The target is a cyclic nucleotide-binding protein from Nitrospirota, or possibly one domain of it: MRKIVDKLKFSAGDLVVKEGSFGDSIYLILSGTVEISKNVKGKKAVIAILEKGAIIGELSFIDKKPRPASGRAISDVEIGVIDKEFIDSEINKMSYEFSLLLNALAERLRTTIEEYAALKAEHERLKEKIGIASRAEKP

The starting design is a 79-residue minibinder: QEDIREFIEQLIELLIKLEEKIEELLQELEYLYYGHRDDYDPDRSYENERDVRFARYFAAEARAEAQYYLRRLIEKIFQ

Folding the sequences together gives this model.
């Protein structure tokens, strides 16, 4: 069972975490729904919809790099702030090799998020390109 | 220890979900480019084929790396 040291409430439309910001807090969704998205060339690419039981902010906690995506409440949301000192102490009991693997997993997740967002952007671009060509050929 | 296991399991679940979404998106990209065309012309489709090829490569690489890291993490945690 995770240790929760605080609780925060959000209304639909509120930003829980912002892409590119620095912060290593880890949150657990206690209730409601959070949309995870990334900005690709000025357009929003939705990466995931998270619900009760999901964690937000784990990548920045692991590797101390900026938030890879934004999380926005799309309902009334309550989150728990996870005791990161407790999690850090548990990770530090593991081998150095485990820490390297955990950081590699975090980096892979970051690149996978980037790849998915880029693919969505290409998908929309290709749909527009094909749709324009099809429309021009129709009488 | 259960907190660490739950933490790792959620990371793995997220990666698996992203891989599934990438695979679905790749199938849609292939359909959009190849599924509507009976007279495919490689020269005319060069840039689109390159984009699809890169997307396929990234999805396959992501899946392989996720499986590798998942195996390694499980071995370290439950050894």
């Amino acid at each position: 069972m995770r240790k929760i040291v605080d609780k925060l409430k959000f209304s639909a439309g509120d930003l829980v975490v912002k892409e590119g910001s620095f912060g290593d807090s880890i949150y657990l969704i206690l209730s409601g729904t959070v949309e995870i998205s990334k900005n690709v060339k000025g357009k929003k690419a939705v990466i995931a919809i998270l619900e009760k039981g999901a964690i937000i902010g784990e990548l920045s906690f692991i590797d101390k790099k900026p938030r890879p995506a934004s999380g926005r409440a799309i309902s009334d949301v309550e989150i728990g702030v996870i005791d990161k000192e407790f999690i850090d102490s548990e990770i530090n009991k593991m081998s150095y090799e485990f820490s390297l693997l955990l950081n590699a997993l975090a980096e892979r997740l970051r690149t996978t998020i980037e790849e998915y967002a880029a693919l969505k952007a290409e998908h929309e671009r290709l749909k527009e390109k094909i749709g324009i060509a099809s429309r021009a050929e129709k009488p | 220890q259960e907190d660490i296991r739950e933490f790792i399991e959620q990371l793995i679940e997220l990666l698996i979900k992203l891989e599934e979404k990438i695979e679905e998106l790749l199938q849609e990209l292939e359909y959009l480019y190849y599924g509507h065309r009976d007279d495919y012309d490689p020269d005319r489709s060069y840039e689109n084929e390159r984009d699809v090829r890169f997307a396929r490569y990234f999805a396959a690489e992501a899946r392989a790396e996720a499986q590798y890291y998942l195996r390694r993490l499980i071995e370290k945690i439950f050894q």

The site runs along a helical stretch of the target from Glu97 to Ile130, with a neighbouring patch that includes Ile55, Glu58, Ile62 and Phe86. The binder's first helix lies along it, and the second helix also meets it near the target's Leu101 and Arg108. Every structure and outcome here is predicted by a model, and no binding has been measured.

Each step makes one edit to the binder and is compared with the parent sequence, the best design up to that point.

## Step 1: Lys76

What happens on changing lysine 76 to tyrosine, where the second helix's lysine forms a salt bridge with the target's Glu97 and rests on Leu101?

The modelled interface improves, and the edit is carried forward. Tyr76 loses the salt bridge but lies against both residues. A broad ring probably covers this partly nonpolar surface better than a flexible chain.

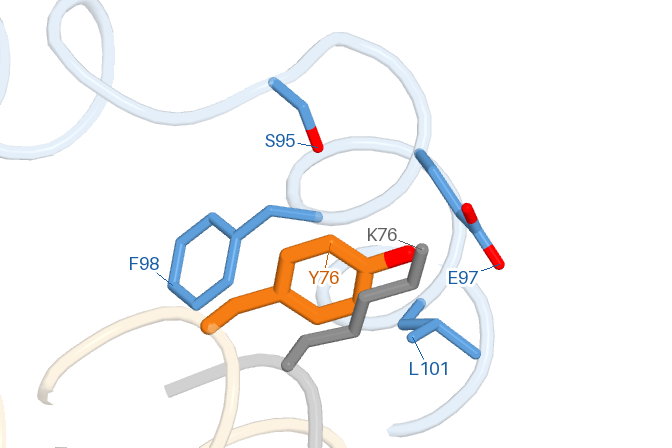
Lysine 76 to tyrosine near Glu97 and Leu101, with the old side chain gray, the new one orange and target residues blue. These views use one predicted model apiece and draw its polar contacts as dashes; the description keeps to bonds found in a majority of the models.

## Step 2: Tyr46

Does changing tyrosine 46 to phenylalanine matter, at a loop position with no steady hold on the target?

The variant scores level with the parent sequence, which stays. Phe46 makes no lasting contact either, so the hydroxyl appears dispensable.

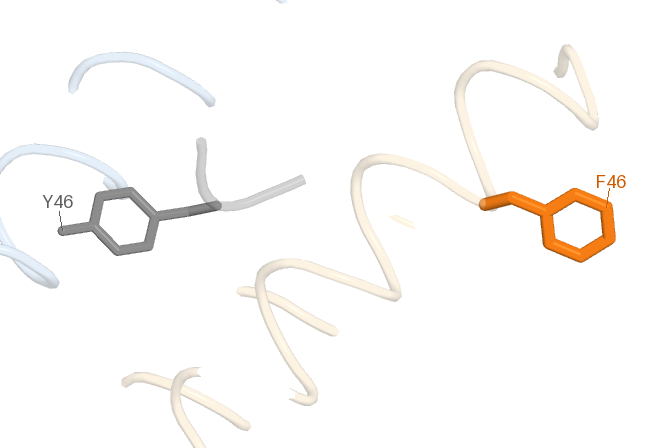
Tyrosine 46 to phenylalanine, with the old binder laid onto the new pose and no target residue near enough to draw.

## Step 3: Glu6

Glu6, in the first helix, forms a salt bridge with the target's Arg2; what follows from changing glutamate 6 to lysine?

The model sees little difference, and the edit is dropped. Lys6 puts a positive charge beside Arg2 at no evident cost, suggesting that this pairing contributes little.

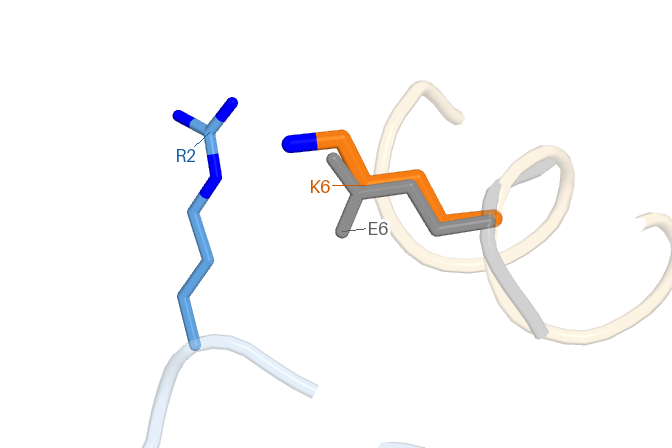
Glutamate 6 to lysine beside the target's Arg2.

## Step 4: Leu25

How does the design respond to changing leucine 25 to phenylalanine, where the first helix nestles among the target's Tyr116, Leu119, Lys120 and His123?

It scores below the parent sequence and is set aside. The model cannot place this binder with confidence, so its contacts are unknown. A rigid ring may be too bulky for the space leucine fills.

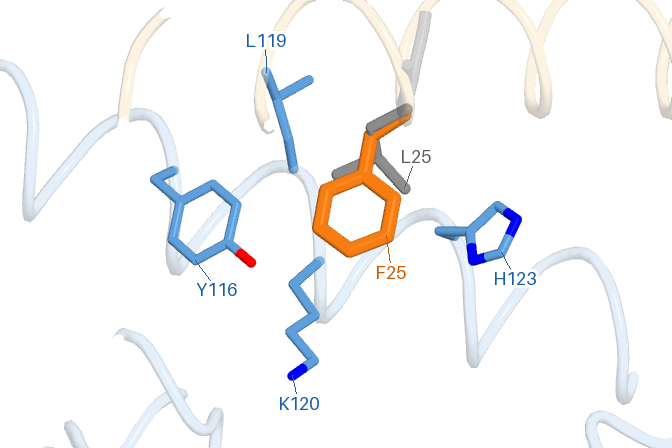
Leucine 25 to phenylalanine among the target's Tyr116, Leu119, Lys120 and His123.

## Step 5: His36

At the end of the first helix, His36 only grazes the target's Ile132 and Arg135; what comes of changing histidine 36 to tyrosine?

The modelled interface holds steady, and the parent sequence remains. Tyr36 leans on the target's Ile130, but a contact at the rim of the site seems to add little.

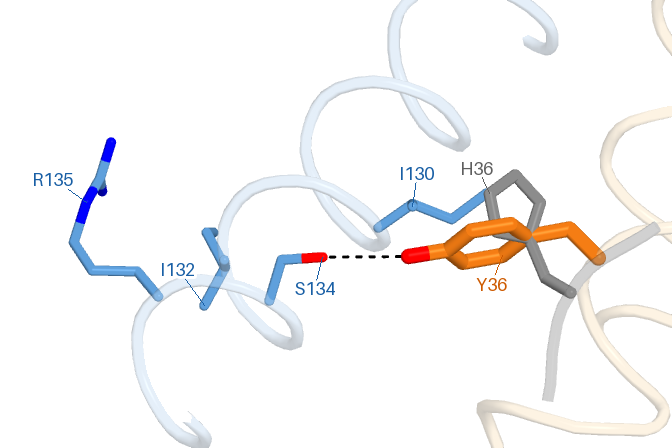
Histidine 36 to tyrosine near the target's Ile130, Ile132 and Arg135.

## Step 6: Asp3

What about changing aspartate 3 to glutamate, where the start of the first helix touches the target's Met1 and Arg2 and hydrogen-bonds to their backbone?

By the model, binding is about as likely as before, and the edit is not kept. Glu3 retains the bond to Met1 and reaches the target's Phe86, but a longer acid probably offers that ring little nonpolar surface.

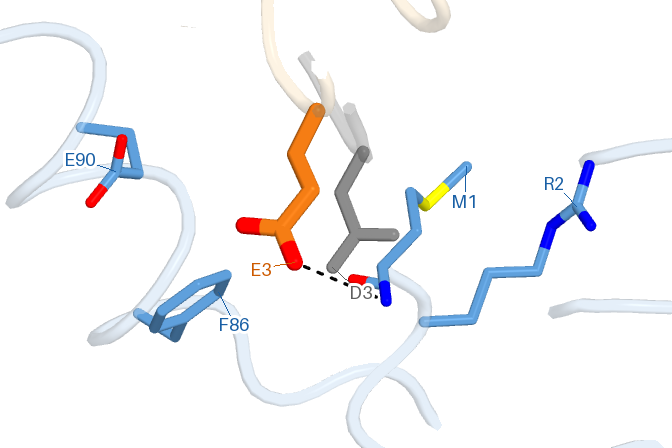
Aspartate 3 to glutamate near the target's Met1, Arg2 and Phe86.

## Step 7: Leu26

Leu26, in the first helix, just brushes the target's Leu119; what is the effect of changing leucine 26 to aspartate?

The variant scores far below the parent sequence and is discarded. No reliable binding arrangement emerges. So light a contact hardly explains the loss, but aspartate favors helices poorly and is costly to bury, so it may unsettle the binder itself.

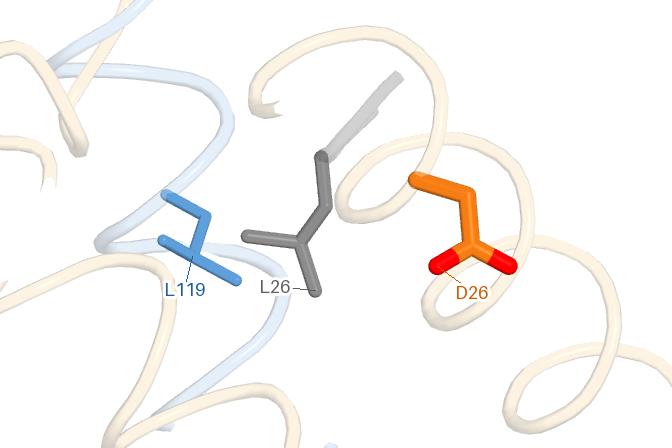
Leucine 26 to aspartate near the target's Leu119, with the variant laid onto the earlier design's pose.

## Step 8: Asp3

What does changing aspartate 3 to tryptophan do, given the aspartate's hydrogen bonds to the backbone of the target's Met1 and Arg2?

The design is much more likely to bind, by the model, and becomes the parent sequence. Trp3 gives up those bonds and settles against the target's Lys3, Phe86, Ile87 and Glu90. Its large ring probably buries nonpolar surface that neither acid could cover. Farther along, the binder's Glu19 gains a hydrogen bond to the target's Thr112.

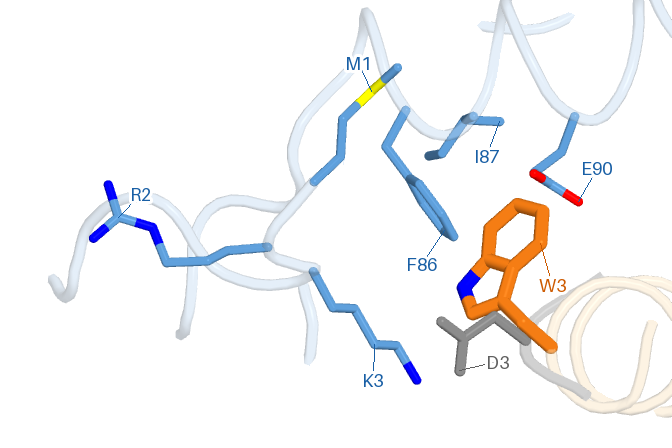
Aspartate 3 to tryptophan near the target's Lys3, Phe86, Ile87 and Glu90.

## Step 9: Ile22

Midway along the first helix, Ile22 sits against the target's Tyr116 and Leu119; how does changing isoleucine 22 to methionine turn out?

The modelled interface deteriorates sharply, so isoleucine stays. Met22 touches the same pair, while the binder's Glu19 parts from the target's Thr112. The contacts give no clear cause, though a compact, branched side chain may seat the helix better.

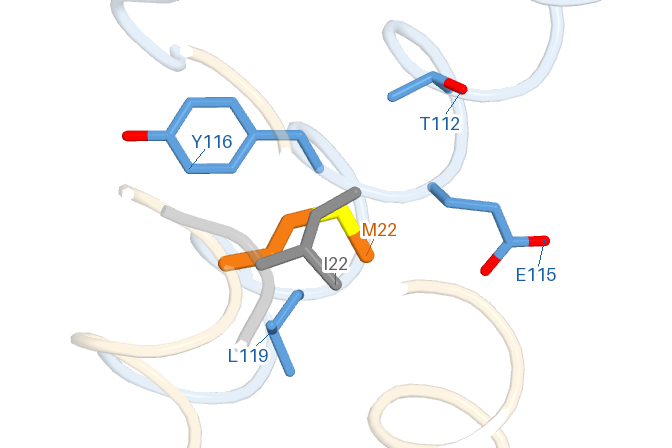
Isoleucine 22 to methionine beside the target's Tyr116 and Leu119.

## Step 10: Leu18

What results from changing leucine 18 to histidine, where the first helix presses on the target's Thr112 and Tyr116?

This design scores far below the parent sequence and is dropped. His18 keeps Thr112 but trades Tyr116 for Ile113, and the binder's Leu14 leaves the target's Leu109. A flat, polar ring seems a poor fit for this largely nonpolar spot.

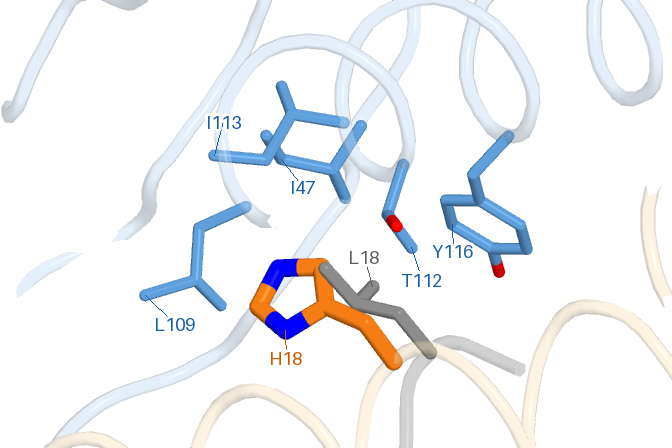
Leucine 18 to histidine near the target's Thr112, Ile113 and Tyr116.

## Step 11: Glu28

Glu28, in the first helix, hydrogen-bonds to the target's His123; what does changing glutamate 28 to threonine bring?

Binding becomes much less likely, by the model, and glutamate is retained. Thr28 touches His123 without the hydrogen bond, probably because it lacks the reach. Threonine is also less at home in a helix.

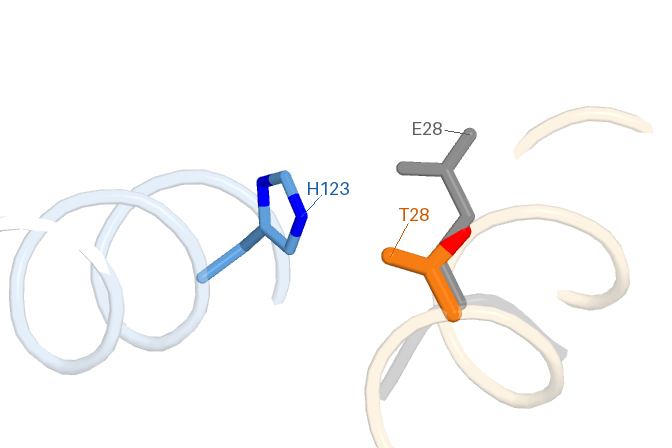
Glutamate 28 to threonine beside the target's His123.

## Step 12: Leu11

What happens on changing leucine 11 to isoleucine, where the first helix meets the target's Glu58, Leu105 and Leu109?

The two designs score about alike, and the parent sequence stands. Ile11 keeps Glu58 and Leu105 but loses Leu109. Matching size and nonpolar character appear sufficient here.

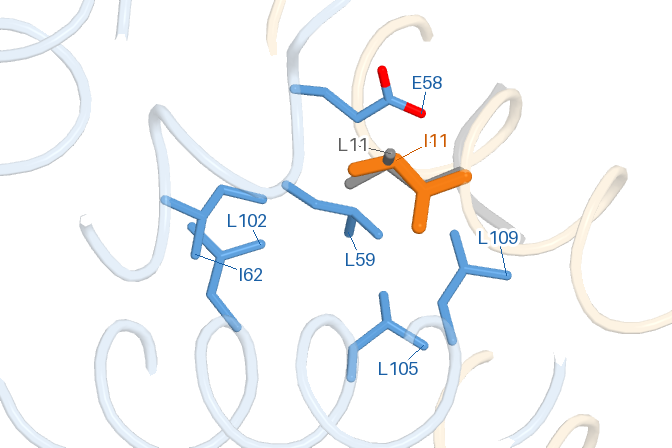
Leucine 11 to isoleucine among the target's Glu58, Leu105 and Leu109.

## Step 13: Lys21

Lys21, in the first helix, lies against the target's Tyr116; how does the design fare on changing lysine 21 to glycine?

The modelled interface deteriorates greatly, and the edit is rejected. Gly21 scarcely reaches Tyr116. It removes the carbon chain that covered the ring and probably loosens the helix too.

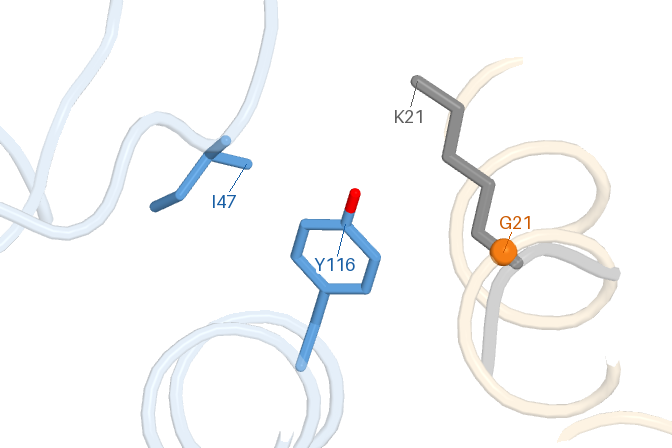
Lysine 21 to glycine near the target's Ile47 and Tyr116.

## Step 14: Tyr76

Tyr76 now hydrogen-bonds to the target's Glu97 and rests on it and Leu101; what follows from changing tyrosine 76 to lysine with Trp3 in place?

The reversal scores far below the parent sequence, so tyrosine stays. Lys76 finds no stable contact, not even its original salt bridge. As in step 1, the ring seems to hold this surface better than the charge does.

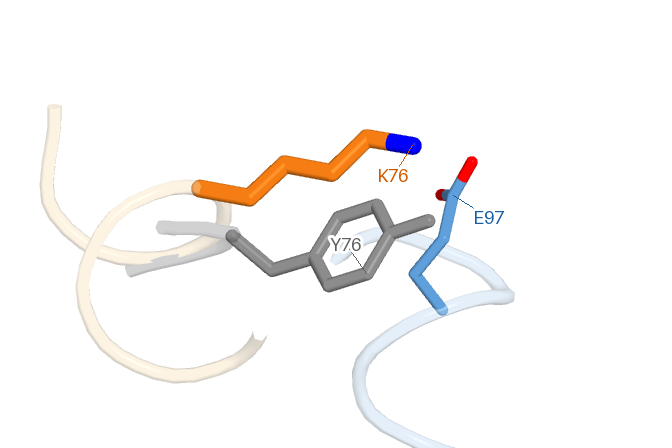
Tyrosine 76 to lysine near the target's Glu97, with the old binder laid onto the new pose.

## Step 15: Ser45

What about changing serine 45 to asparagine, a loop residue whose backbone and side chain both hydrogen-bond to the target's Glu122?

The model rates this design much less likely to bind, and it is set aside. Asn45 has no lasting contact. The binder's Tyr33 also loses its bond to Glu122, and its Asp41 loses a salt bridge with the target's Arg125. The small hydroxyl probably anchors the loop in a way the larger amide cannot.

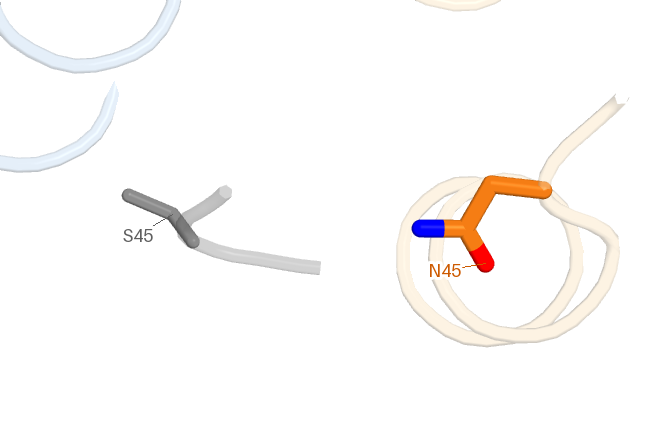
Serine 45 to asparagine, with the old binder laid onto the new pose and no target residue near enough to draw.

## Step 16: Gln10

From the first helix, Gln10 touches the target's Ile55 and hydrogen-bonds to the backbone of Gly53 and Ile55; what does changing glutamine 10 to leucine do?

The modelled interface deteriorates markedly, and glutamine remains. Leu10 still touches Ile55 but cannot form the hydrogen bonds, which likely leaves the target's backbone groups without a partner.

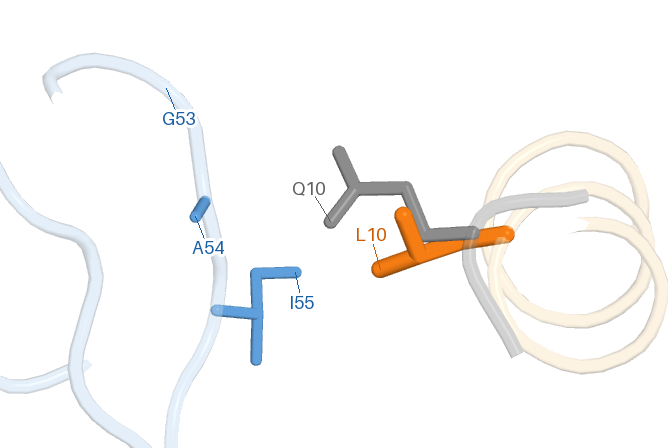
Glutamine 10 to leucine beside the target's Gly53, Ala54 and Ile55.

## Step 17: Leu18

What comes of changing leucine 18 to tyrosine, given the leucine's seat against the target's Thr112 and Tyr116?

The variant falls far below the parent sequence in score and is not kept. Tyr18 reaches the target's Ile47, Ile113 and Tyr116, but both it and the binder's Glu19 lose Thr112. Together with histidine, this suggests that rings fit poorly here, even when they find new neighbours.

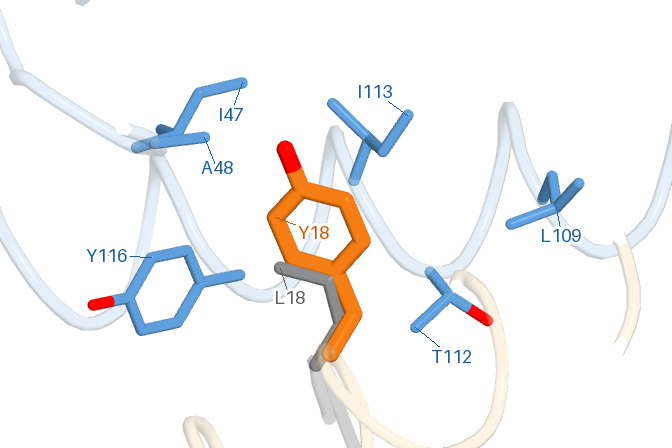
Leucine 18 to tyrosine near the target's Ile47, Thr112, Ile113 and Tyr116.

## Step 18: Arg72

Arg72, in the second helix, now only skims the target's Leu101; what is the effect of changing arginine 72 to glutamine?

The modelled interface is essentially unchanged, and the parent sequence stays. Gln72 makes no persistent contact, so the arginine apparently contributes little in this design.

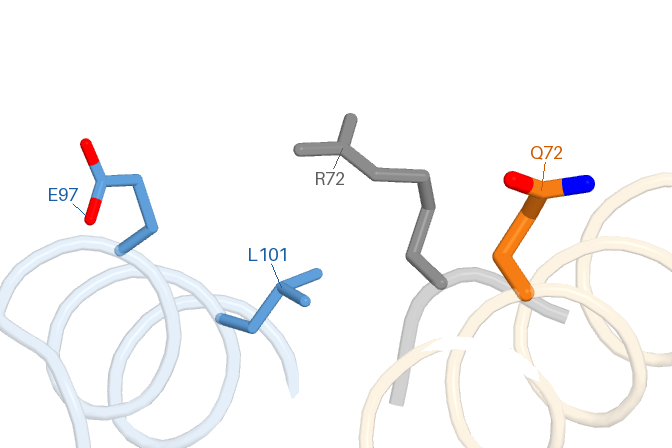
Arginine 72 to glutamine near the target's Glu97 and Leu101.

## What the target wants from a binder

The best design comes from step 8 and carries two edits, lysine 76 to tyrosine and aspartate 3 to tryptophan. It scores far above the start, with a confidently predicted interface. Its sequence is: QEWIREFIEQLIELLIKLEEKIEELLQELEYLYYGHRDDYDPDRSYENERDVRFARYFAAEARAEAQYYLRRLIEYIFQ

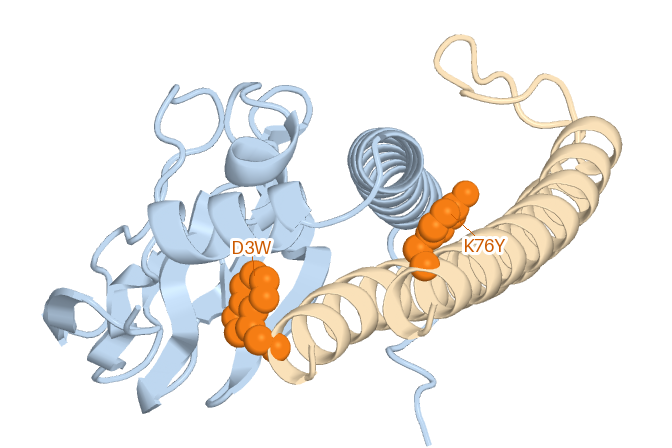
The final complex, with the target pale blue, the binder pale orange and the side chains that differ from the start as orange spheres.

The predictions favor aromatic rings at two binder positions: tryptophan at 3, against the target's Phe86 and Ile87, and tyrosine at 76, over its Glu97 and Leu101. Along the first helix they favor branched aliphatic side chains: leucine or isoleucine at 11, leucine at 18, 25 and 26, and isoleucine at 22. These line the target's helical face from Leu105 to His123, with the binder's Lys21 covering Tyr116.

The model also prefers specific polar partners: the binder's Gln10 for the target backbone at Gly53 and Ile55, Glu28 for His123, and Ser45 for Glu122. Binder positions 6, 36, 46 and 72 tolerate the edits tried. The predictions argue against rings at 18 or 25, methionine at 22, glycine at 21, aspartate at 26, a return to lysine at 76, and edits that remove the hydrogen bonds at 10, 28 or 45.